# Substitutions in a nanobody designed against CheD

The target was the probable chemoreceptor glutamine deamidase CheD from Desulfovibrionaceae.

Target sequence: MKTIGPHMAKVFLQTGDCFIGVQPTLVTTVLGSCLAVTIHSPKMGIGAICHAFLPDSSTSRHQGPEPQICRFVDTALQNMLETMDKIGVPRRELCIKMFGGGQGVAVNNMEPSGSYNIGRRNIEMAKKLLKFARLDIQAQDVGGSQGRKLLFNTQTGEVWVKKLNKAQLAAVGDGRSRGSKF

Starting nanobody (VHH), numbered sequentially along the chain: QVQLVESGGGLAQAGGSLRLSCAASGRTLDDMLSAWFRQPPGKEREFVAAGKGGFERIYYADSVKGRFTISRDNAKNTVYLQMNSLKPEDTAVYYCAAFDNVKFSRYGLDLYWGQGTQVTVSS

In silico complex, binder last:
């Protein structure tokens, strides 16, 4: 019944944010080396998405007693899965996809040691956690050297991806805005 | 913010029926996921039923499917759980819950919960 249309709620997801939609919502976000993981319940038409820019919360200096959990792949993914548990959606019924993790700078690259390849590390952290949770990745578009613009329909679980060149990515203005007003 | 108050619990005989109500205030449930959970004695809280939007999508736990019906009265801003063919295993504290869209960067909001209502089914 619910489809993408002009009356569907629309949300732009900033870097370091998560979104959980129980009402049909079209979520837009733009990725460079950041990773988006989408979680969808086909039966309930409920979806979640993160926009995380660092892989591992344990390796970063804390900014206070309540760190931003959606900044990191590990804590963002864990929180979204725990929320689906709380809502009563069995994990075996979840459809999981992942996008992003691109190389931010590719010109004259030597492959850096692991500490500089944030995109690859974000992808690896998500895969590690999902494997540990015994959850399959249904679809993915990760890595490479281009940015991505995503549209995620929380009702249907569909994700559309448009690759962006450097000029298009710069024009979007990634990562600096603080969350939404609610 | 939404406040949820359950009522309609009590004692029933096996094979009997009860209807639980969950009255919401503060905002309408139309925009939210509404759900029922239960906590049997000595057990963890478990999912019973959920509906969202205009209840175009409804989901039941296998243990109650065909016996329980979740419904909503929008004019009263109230969600119901009609429980038929009750079994002693249905004995539990029943909780109403609600959840809405959320965008967050820190630990997000949990579900809104009612205080619970006791249902006891005698053999």
């Amino acid at each position: 019944m619910k489809t993408i249309g002009p009356h569907m709620a629309k949300v732009f997801l900033q870097t370091g944010d998560c979104f959980i939609g129980v009402q049909p919502t079209l979520v837009t976000t733009v990725l460079g080396s950041c990773l988006a993981v989408t979680i969808h319940s086909p039966k309930m038409g409920i979806g979640a998405i993160c926009h995380a820019f660092l892989p591992d919360s344990s390796t970063s200096r804390h900014q206070g007693p309540e760190p931003q959990i959606c900044r990191f792949v590990d804590t963002a993914l864990q929180n979204m899965l725990e929320t689906m548990d709380k809502i009563g959606v069995p994990r075996r019924e979840l459809c999981i996809k992942m996008f992003g993790g691109g190389q931010g700078v590719a010109v004259n690259n030597m492959e850096p040691s692991g500490s500089y390849n944030i995109g690859r590390r974000n992808i690896e952290m998500a895969k590690k956690l999902l494997k540990f949770a015994r959850l399959d990745i249904q679809a993915q578009d990760v890595g490479g050297s281009q940015g991505r613009k995503l549209l995620f329909n929380t009702q249907t679980g569909e994700v559309w991806v448009k690759k962006l060149n450097k000029a298009q990515l710069a024009a979007v203005g990634d990562g600096r805005s603080r969350g939404s007003k609610f | 913010q939404v406040q949820l108050v359950e009522s309609g619990g009590g004692l029933a005989q096996a094979g009997g029926s009860l209807r639980l109500s969950c009255a919401a205030s503060g905002r309408t449930l139309d925009d939210m996921l509404s759900a029922w959970f239960r906590q049997p004695p000595g057990k963890e809280r478990e999912f019973v039923a959920a509906g969202k939007g205009g209840f175009e999508r409804i989901y039941y736990a296998d243990s109650v499917k065909g016996r329980f019906t979740i419904s909503r009265d929008n004019a009263k801003n109230t969600v119901y759980l009609q429980m038929n063919s009750l079994k002693p295993e249905d004995t539990a504290v029943y909780y109403c819950a609600a959840f809405d869209n959320v965008k967050f960067s820190r630990y997000g909001l949990d579900l809104y919960w009612g205080q619970g209502t006791q249902v006891t089914v005698s053999s």

All structures and effects on binding described here were computed, and none was measured.

(1) The first mutant carried K103→S in CDR3, where the lysine had hydrogen-bonded to the backbone of target F12 and lain against target L13 and D17. Predicted binding was essentially unchanged. The serine only grazed target V11, C18 and F19, suggesting that the lysine's contacts contributed little. The starting nanobody remained the parent sequence.

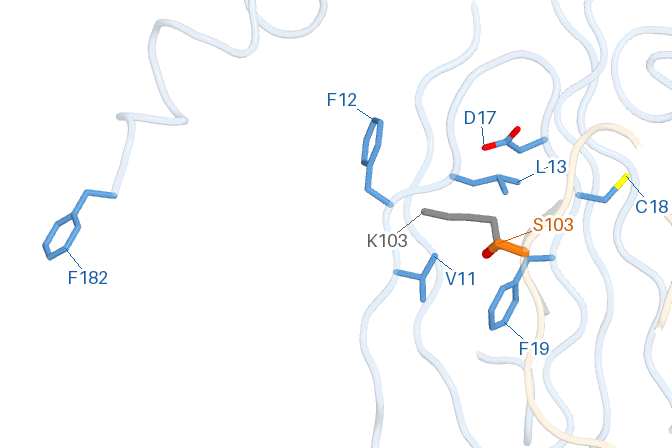
K103→S near target F12, L13 and D17, with the old side chain in gray, the new one in orange and target residues in blue. These views use one predicted model apiece and draw its polar contacts as dashes; some don't hold up in repeat predictions, and the text doesn't count them.

(2) S105→L replaced a CDR3 serine whose backbone had hydrogen-bonded to those of target I69 and C70. Computed binding went down sharply. The leucine bonded instead to target C18 and N79 through its backbone and rested against target C18, F19, I20 and T83, while binder D31 and D100 lost target Q23. The larger, hydrophobic side chain probably drew the loop into a less suitable arrangement.

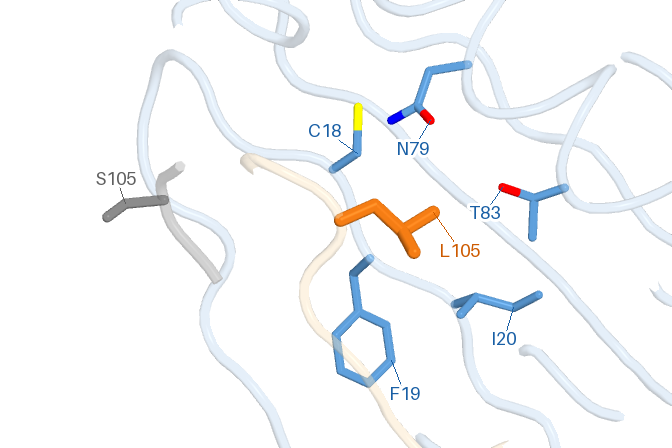
S105→L with target C18, F19, I20, N79 and T83, the old binder overlaid on the new pose.

(3) N101→Q lengthened a CDR3 residue that had contacted target F19, G21 and Q23 and hydrogen-bonded to target T25 and the backbone of V22 and Q23. The result was a large predicted loss. Glutamine kept only the contact with target F19, and the nanobody shifted. One extra methylene apparently put the amide out of register with its partners.

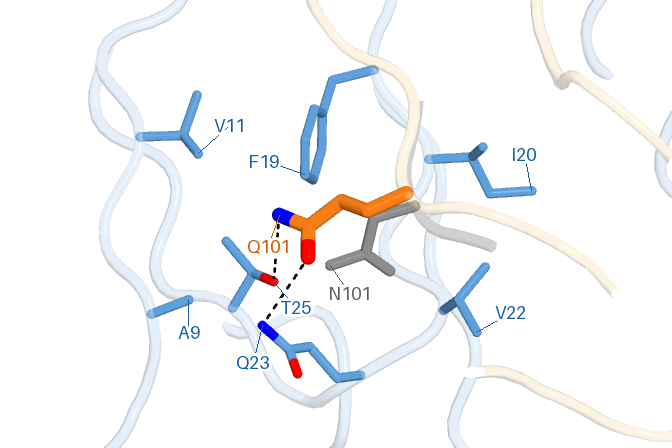
N101→Q beside target F19, V22, Q23 and T25.

(4) This mutant combined L33→F in CDR1, Y59→G in CDR2 and L111→H in CDR3. L33 had touched target V22, I46 and I87, and L111 target K86. Y59 had covered target K43, M44, P90 and E93, hydrogen-bonding to the last. The combination was computed to be highly unfavorable. F33 added target M44, but G59 scarcely reached the target and H111 made no lasting contact. Removing the broad tyrosine surface was a plausible cause, although its effect was not isolated.

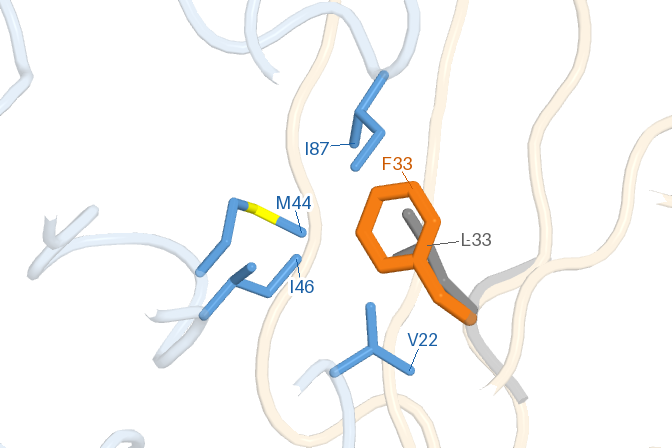
L33→F among target V22, M44, I46 and I87.

(5) E56→Y in CDR2 was made with F99→V and N101→V in CDR3. E56 had no stable target contact, F99 had lain on target I20, V22, T83 and I87, and N101 had bonded to target V22, Q23 and T25. Predicted binding was greatly reduced, and the nanobody could not be placed reliably. Shrinking a hydrophobic anchor while removing an amide may have left CDR3 too little to hold it in position.

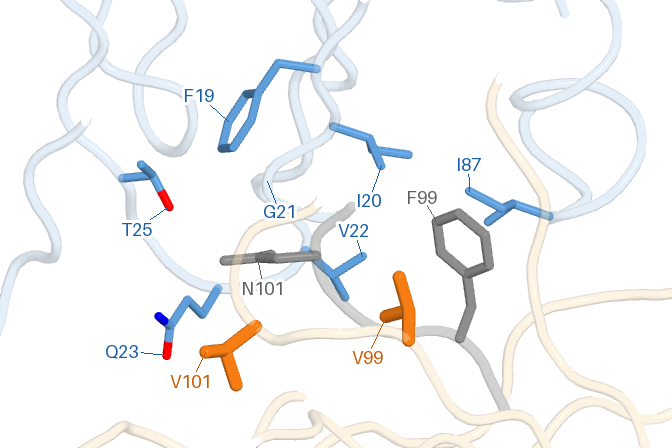
N101→V and F99→V with target I20, V22, Q23, T25 and I87.

(6) F104→L removed a CDR3 ring that had contacted target C18, I20, C70 and N79. The substitution was predicted to diminish binding severely. Leucine retained the backbone hydrogen bond to target C18 but none of the packing, and the more distant binder residues R57 and Y59 each lost a hydrogen bond. Hydrophobicity alone seemed insufficient here without the reach and flat face of a ring.

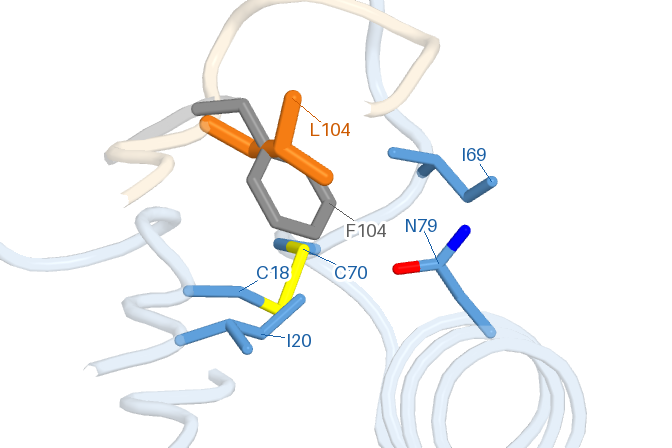
F104→L near target C18, I20, C70 and N79.

(7) V102→G deleted a CDR3 side chain that had rested on target I20, with which the residue also paired backbone to backbone. Computed binding went down. The pairing survived, but the side-chain contact vanished and neighboring contacts rearranged. Glycine's flexibility probably made it more costly to hold this segment along the target strand.

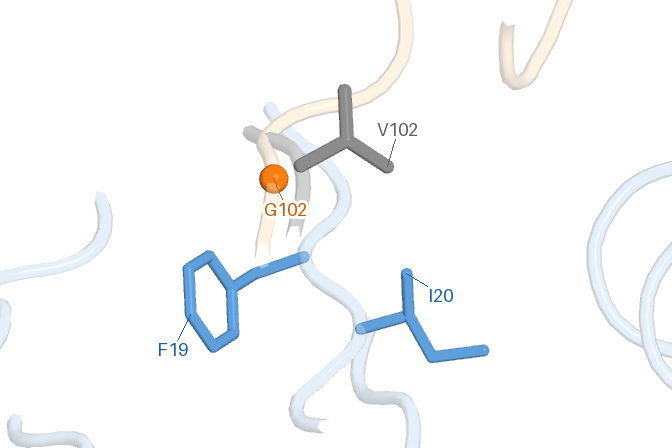
V102→G beside target F19 and I20.

(8) L33→V, N101→F and F104→P were introduced together. L33 had touched target V22, I46 and I87, N101 had bonded to target V22, Q23 and T25, and F104 had paired with target C18. A predicted loss followed. V33 kept target V22 and I87, F101 made only glancing contacts, and P104 moved to target V11, L13, D17 and F19. Proline lacks a backbone NH, which may explain why binder S105 took over the pairing with target C18, but no single substitution could be blamed.

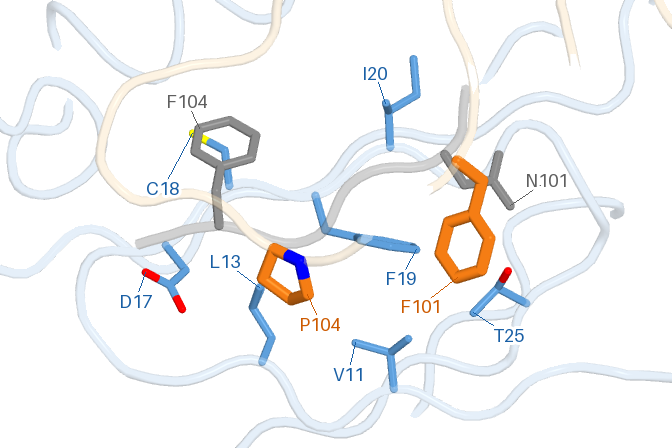
F104→P and N101→F with target V11, L13, D17, F19 and T25, the old binder overlaid on the new pose.

(9) L111→F altered a residue late in CDR3 that had leaned on target K86. It was predicted to boost binding, and the mutant became the parent sequence. Phenylalanine touched the same lysine, so the contacts alone did not explain the gain. A ring may have covered the aliphatic part of that side chain more effectively.

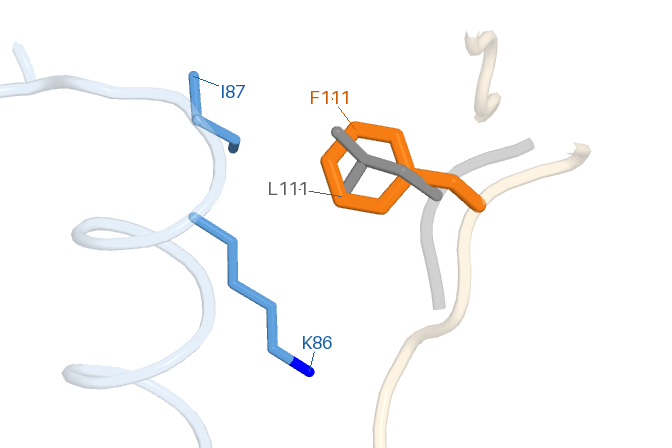
L111→F next to target K86 and I87.

(10) K52→Y replaced a CDR2 lysine that had hydrogen-bonded to the backbone of target V22, M44 and G45 and contacted target V22, M44 and I46. Computed binding went down steeply. The tyrosine touched only target P24, and binder L33 and F47 lost target I87. Lysine's ammonium group can serve several backbone carbonyls at once, which a rigid phenol presumably could not.

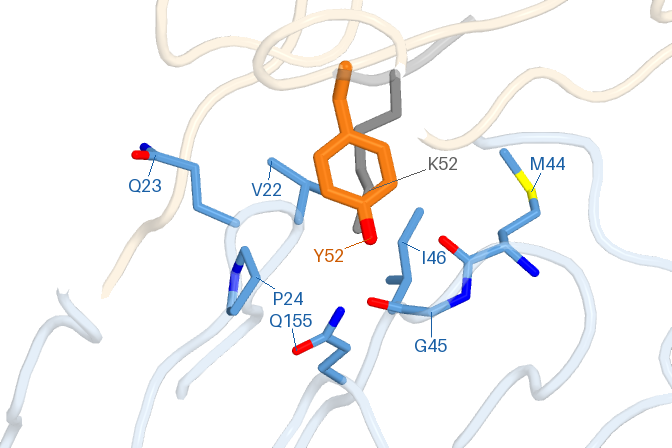
K52→Y with target V22, P24, M44, G45 and I46.

(11) This mutant carried R57→W in CDR2 with D100→M and V102→K in CDR3. R57 had bonded to the backbone of target P42 and K43, D100 to target Q23, and V102 to the backbone of target I20. Predicted binding was much reduced. The nanobody shifted, leaving W57 on target P6, P24 and Q155, M100 just brushing target V22, and K102 without a stable partner. Losing hydrogen bonds in both loops probably undid the original arrangement.

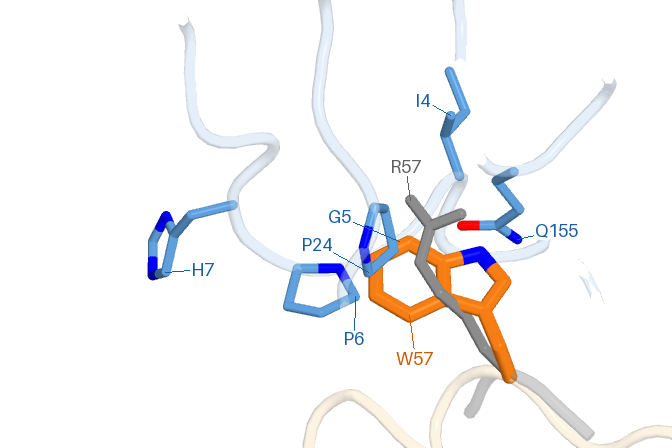
R57→W with target P6, P24 and Q155, the old binder overlaid on the new pose.

(12) R57→L, F104→Y and S105→L changed residues that had bonded to the target backbone at P42 and K43, at C18, and at I69 and C70, respectively. The set was computed to be strongly unfavorable. In a displaced pose, L57 met target P24, Y104 met target V11, D17 and F19, and L105 paired with target C18. This slip resembled the one caused by S105→L alone, making that substitution a likely contributor.

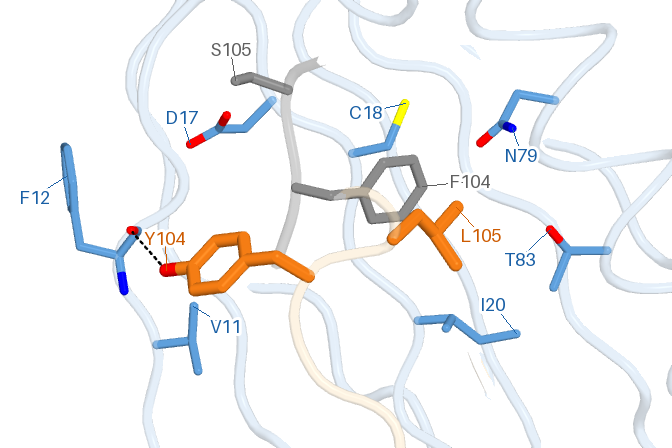
F104→Y and S105→L near target V11, D17, C18 and I20.

(13) D31→T and L33→V in CDR1 were combined with V102→F. D31 had touched target Q23, L33 had touched target V22 and I87, and V102 had paired with the backbone of target I20. Predicted binding was improved, and all three substitutions joined L111→F in the parent sequence. T31 and F102 kept their predecessors' contacts, whereas V33 retained only target V22. Elsewhere, binder A50 reached target I87, the backbone of binder I58 bonded to target K43, and binder D100 settled against target Q23, although some other contacts were lost. The gain may have reflected a small readjustment across the interface and could not be assigned to one substitution.

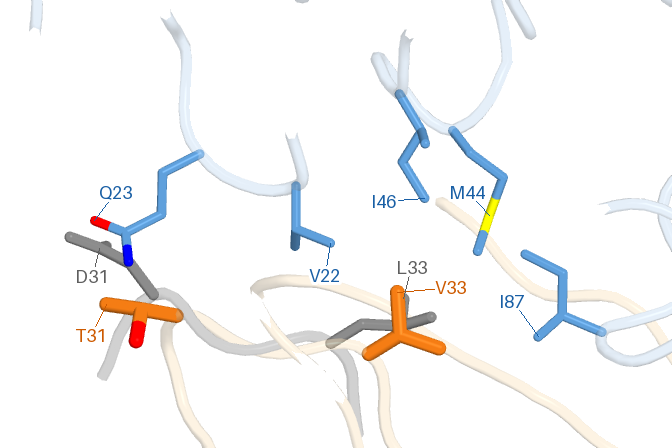
L33→V and D31→T with target V22, Q23, I46 and I87.

(14) R57→N shortened a residue that had bonded to the backbone of target K43 and touched target M44. Computed binding stayed about level, and the substitution was not kept. Asparagine preserved the bond and lay against target K43, while binder I58 lost its own bond to that residue. Arginine's length and charge therefore appeared dispensable.

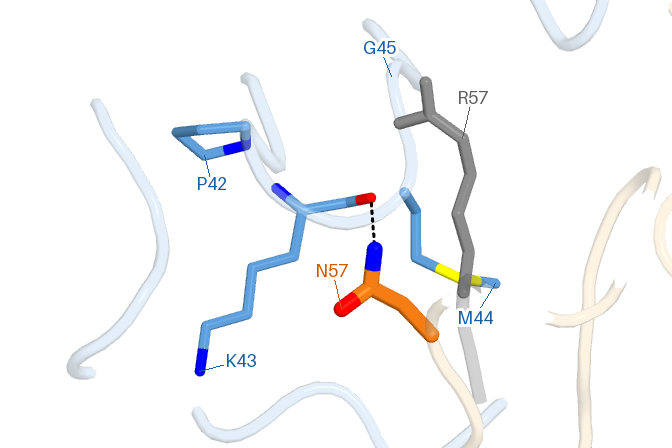
R57→N beside target P42, K43, M44 and G45.

(15) F99→Y added a hydroxyl to the ring that had rested on target I20, V22 and I87. The predicted loss was large, and no dependable bound structure emerged. A polar group was probably costly to bury among these aliphatic side chains, although there were no reliable new contacts to confirm this.

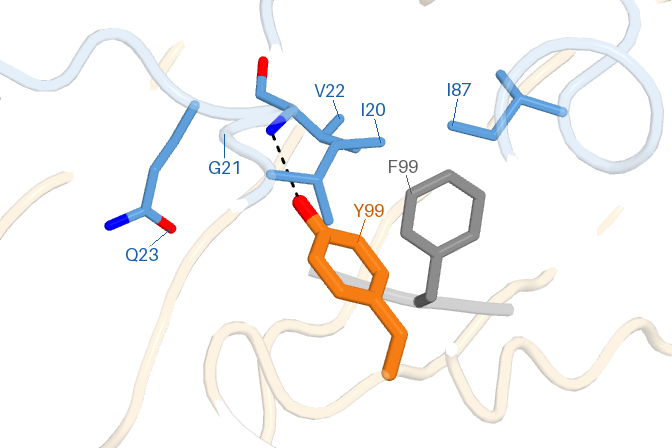
F99→Y with target I20, V22 and I87.

(16) N101→L replaced the amide that had bonded to target T25 and the backbone of V22 and Q23. It was predicted to diminish binding greatly, and the nanobody's position was again uncertain. Leucine is close to asparagine in size but its side chain cannot hydrogen-bond. Together with N101→Q, this suggested that the site required both polarity and a precise length.

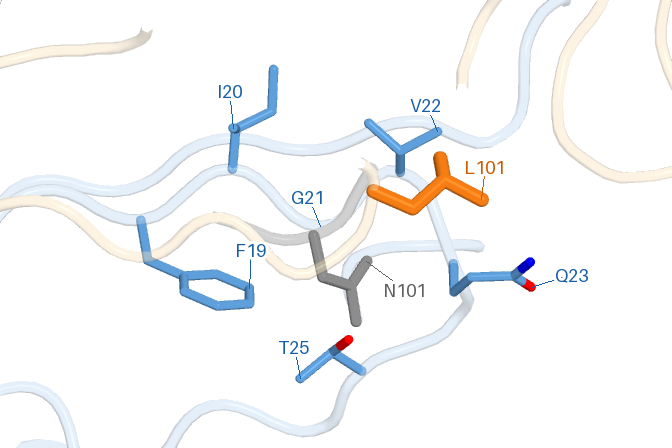
N101→L near target F19, V22, Q23 and T25.

(17) K103→R exchanged a lysine that, in this parent sequence, had contacted only target D17. Predicted binding was effectively unchanged, so lysine was retained. Arginine formed a salt bridge with target D17 and bonded to the backbone of target F12, while binder N101 lost its packing against target Q23. The new polar interactions may only have repaid the cost of displacing water.

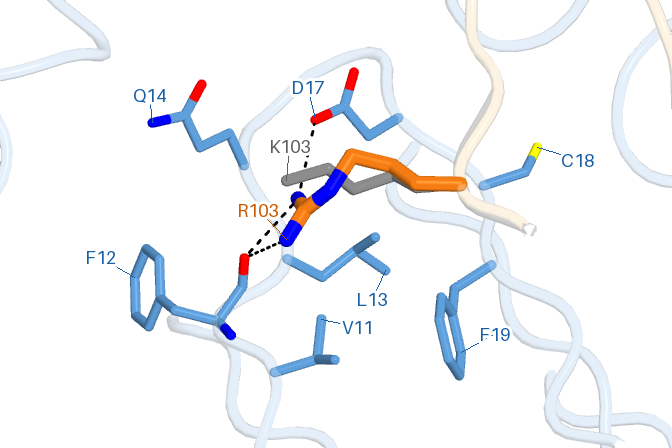
K103→R with target F12, L13 and D17.

(18) K103→Y, F104→Y and R106→G were combined in CDR3. K103 had touched target D17, and F104 target C18, F19 and C70. R106 had made a salt bridge with target E66 and a backbone bond with target I69. The mutant was computed to be roughly neutral and was not adopted. Y103 spread over target V11, L13, D17 and F19, bonding to target D17 and the backbone of Q14. Y104 kept the phenylalanine's contacts and added target I69 and a hydrogen bond to target N79, whereas G106 was almost detached. Gains from the tyrosines may have offset the missing arginine, or each change may have mattered little.

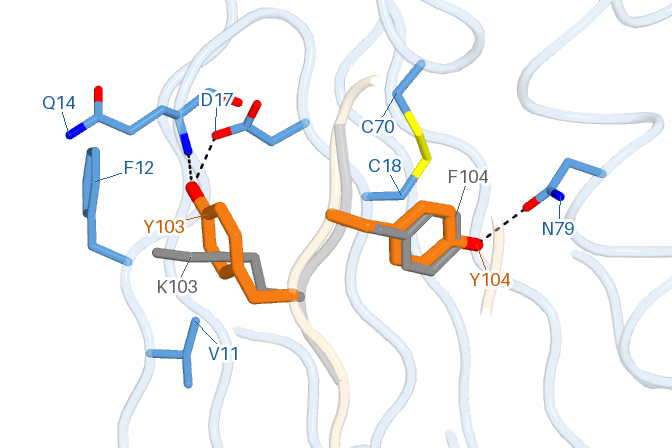
F104→Y and K103→Y among target V11, Q14, D17, C18, C70 and N79.

The best design overall was mutant 13, which carried D31→T, L33→V, V102→F and L111→F. Its predicted binding was improved over that of the starting nanobody, and its interface was modelled with confidence.

Final sequence: QVQLVESGGGLAQAGGSLRLSCAASGRTLDTMVSAWFRQPPGKEREFVAAGKGGFERIYYADSVKGRFTISRDNAKNTVYLQMNSLKPEDTAVYYCAAFDNFKFSRYGLDFYWGQGTQVTVSS

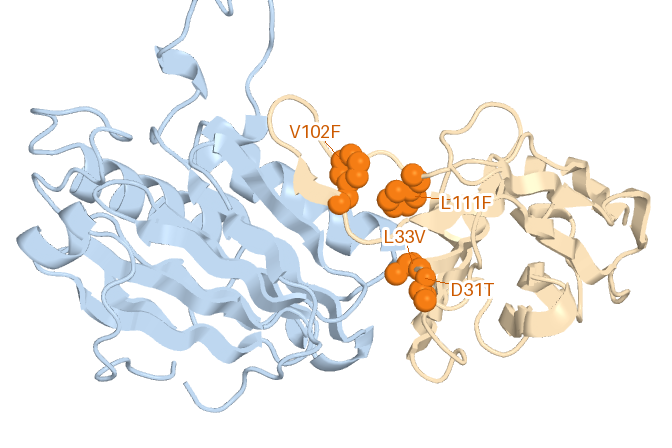
The final complex, with the target in pale blue, the binder in pale orange and the side chains that differ from the start as orange spheres.

Taken together, the predictions favored a CDR3 paired with the target strand at C18 and I20 through the backbone of binder residues 104 and 102. They favored phenylalanine at 99 against target I20, V22 and I87, asparagine at 101 for its hydrogen bonds, an aromatic ring at 104 and a small serine at 105. Valine and phenylalanine were both accommodated at 102, and phenylalanine was preferred to leucine at 111, beside target K86. In CDR2, they favored lysine at 52 against the target backbone and, less certainly, tyrosine at 59. Binder position 57 accepted asparagine and position 103 accepted varied side chains, without a predicted gain. The changes to avoid, as computed, were a hydroxyl on the ring at 99, a longer or nonpolar residue at 101, glycine at 102, leucine at 104 or 105, and tyrosine at 52.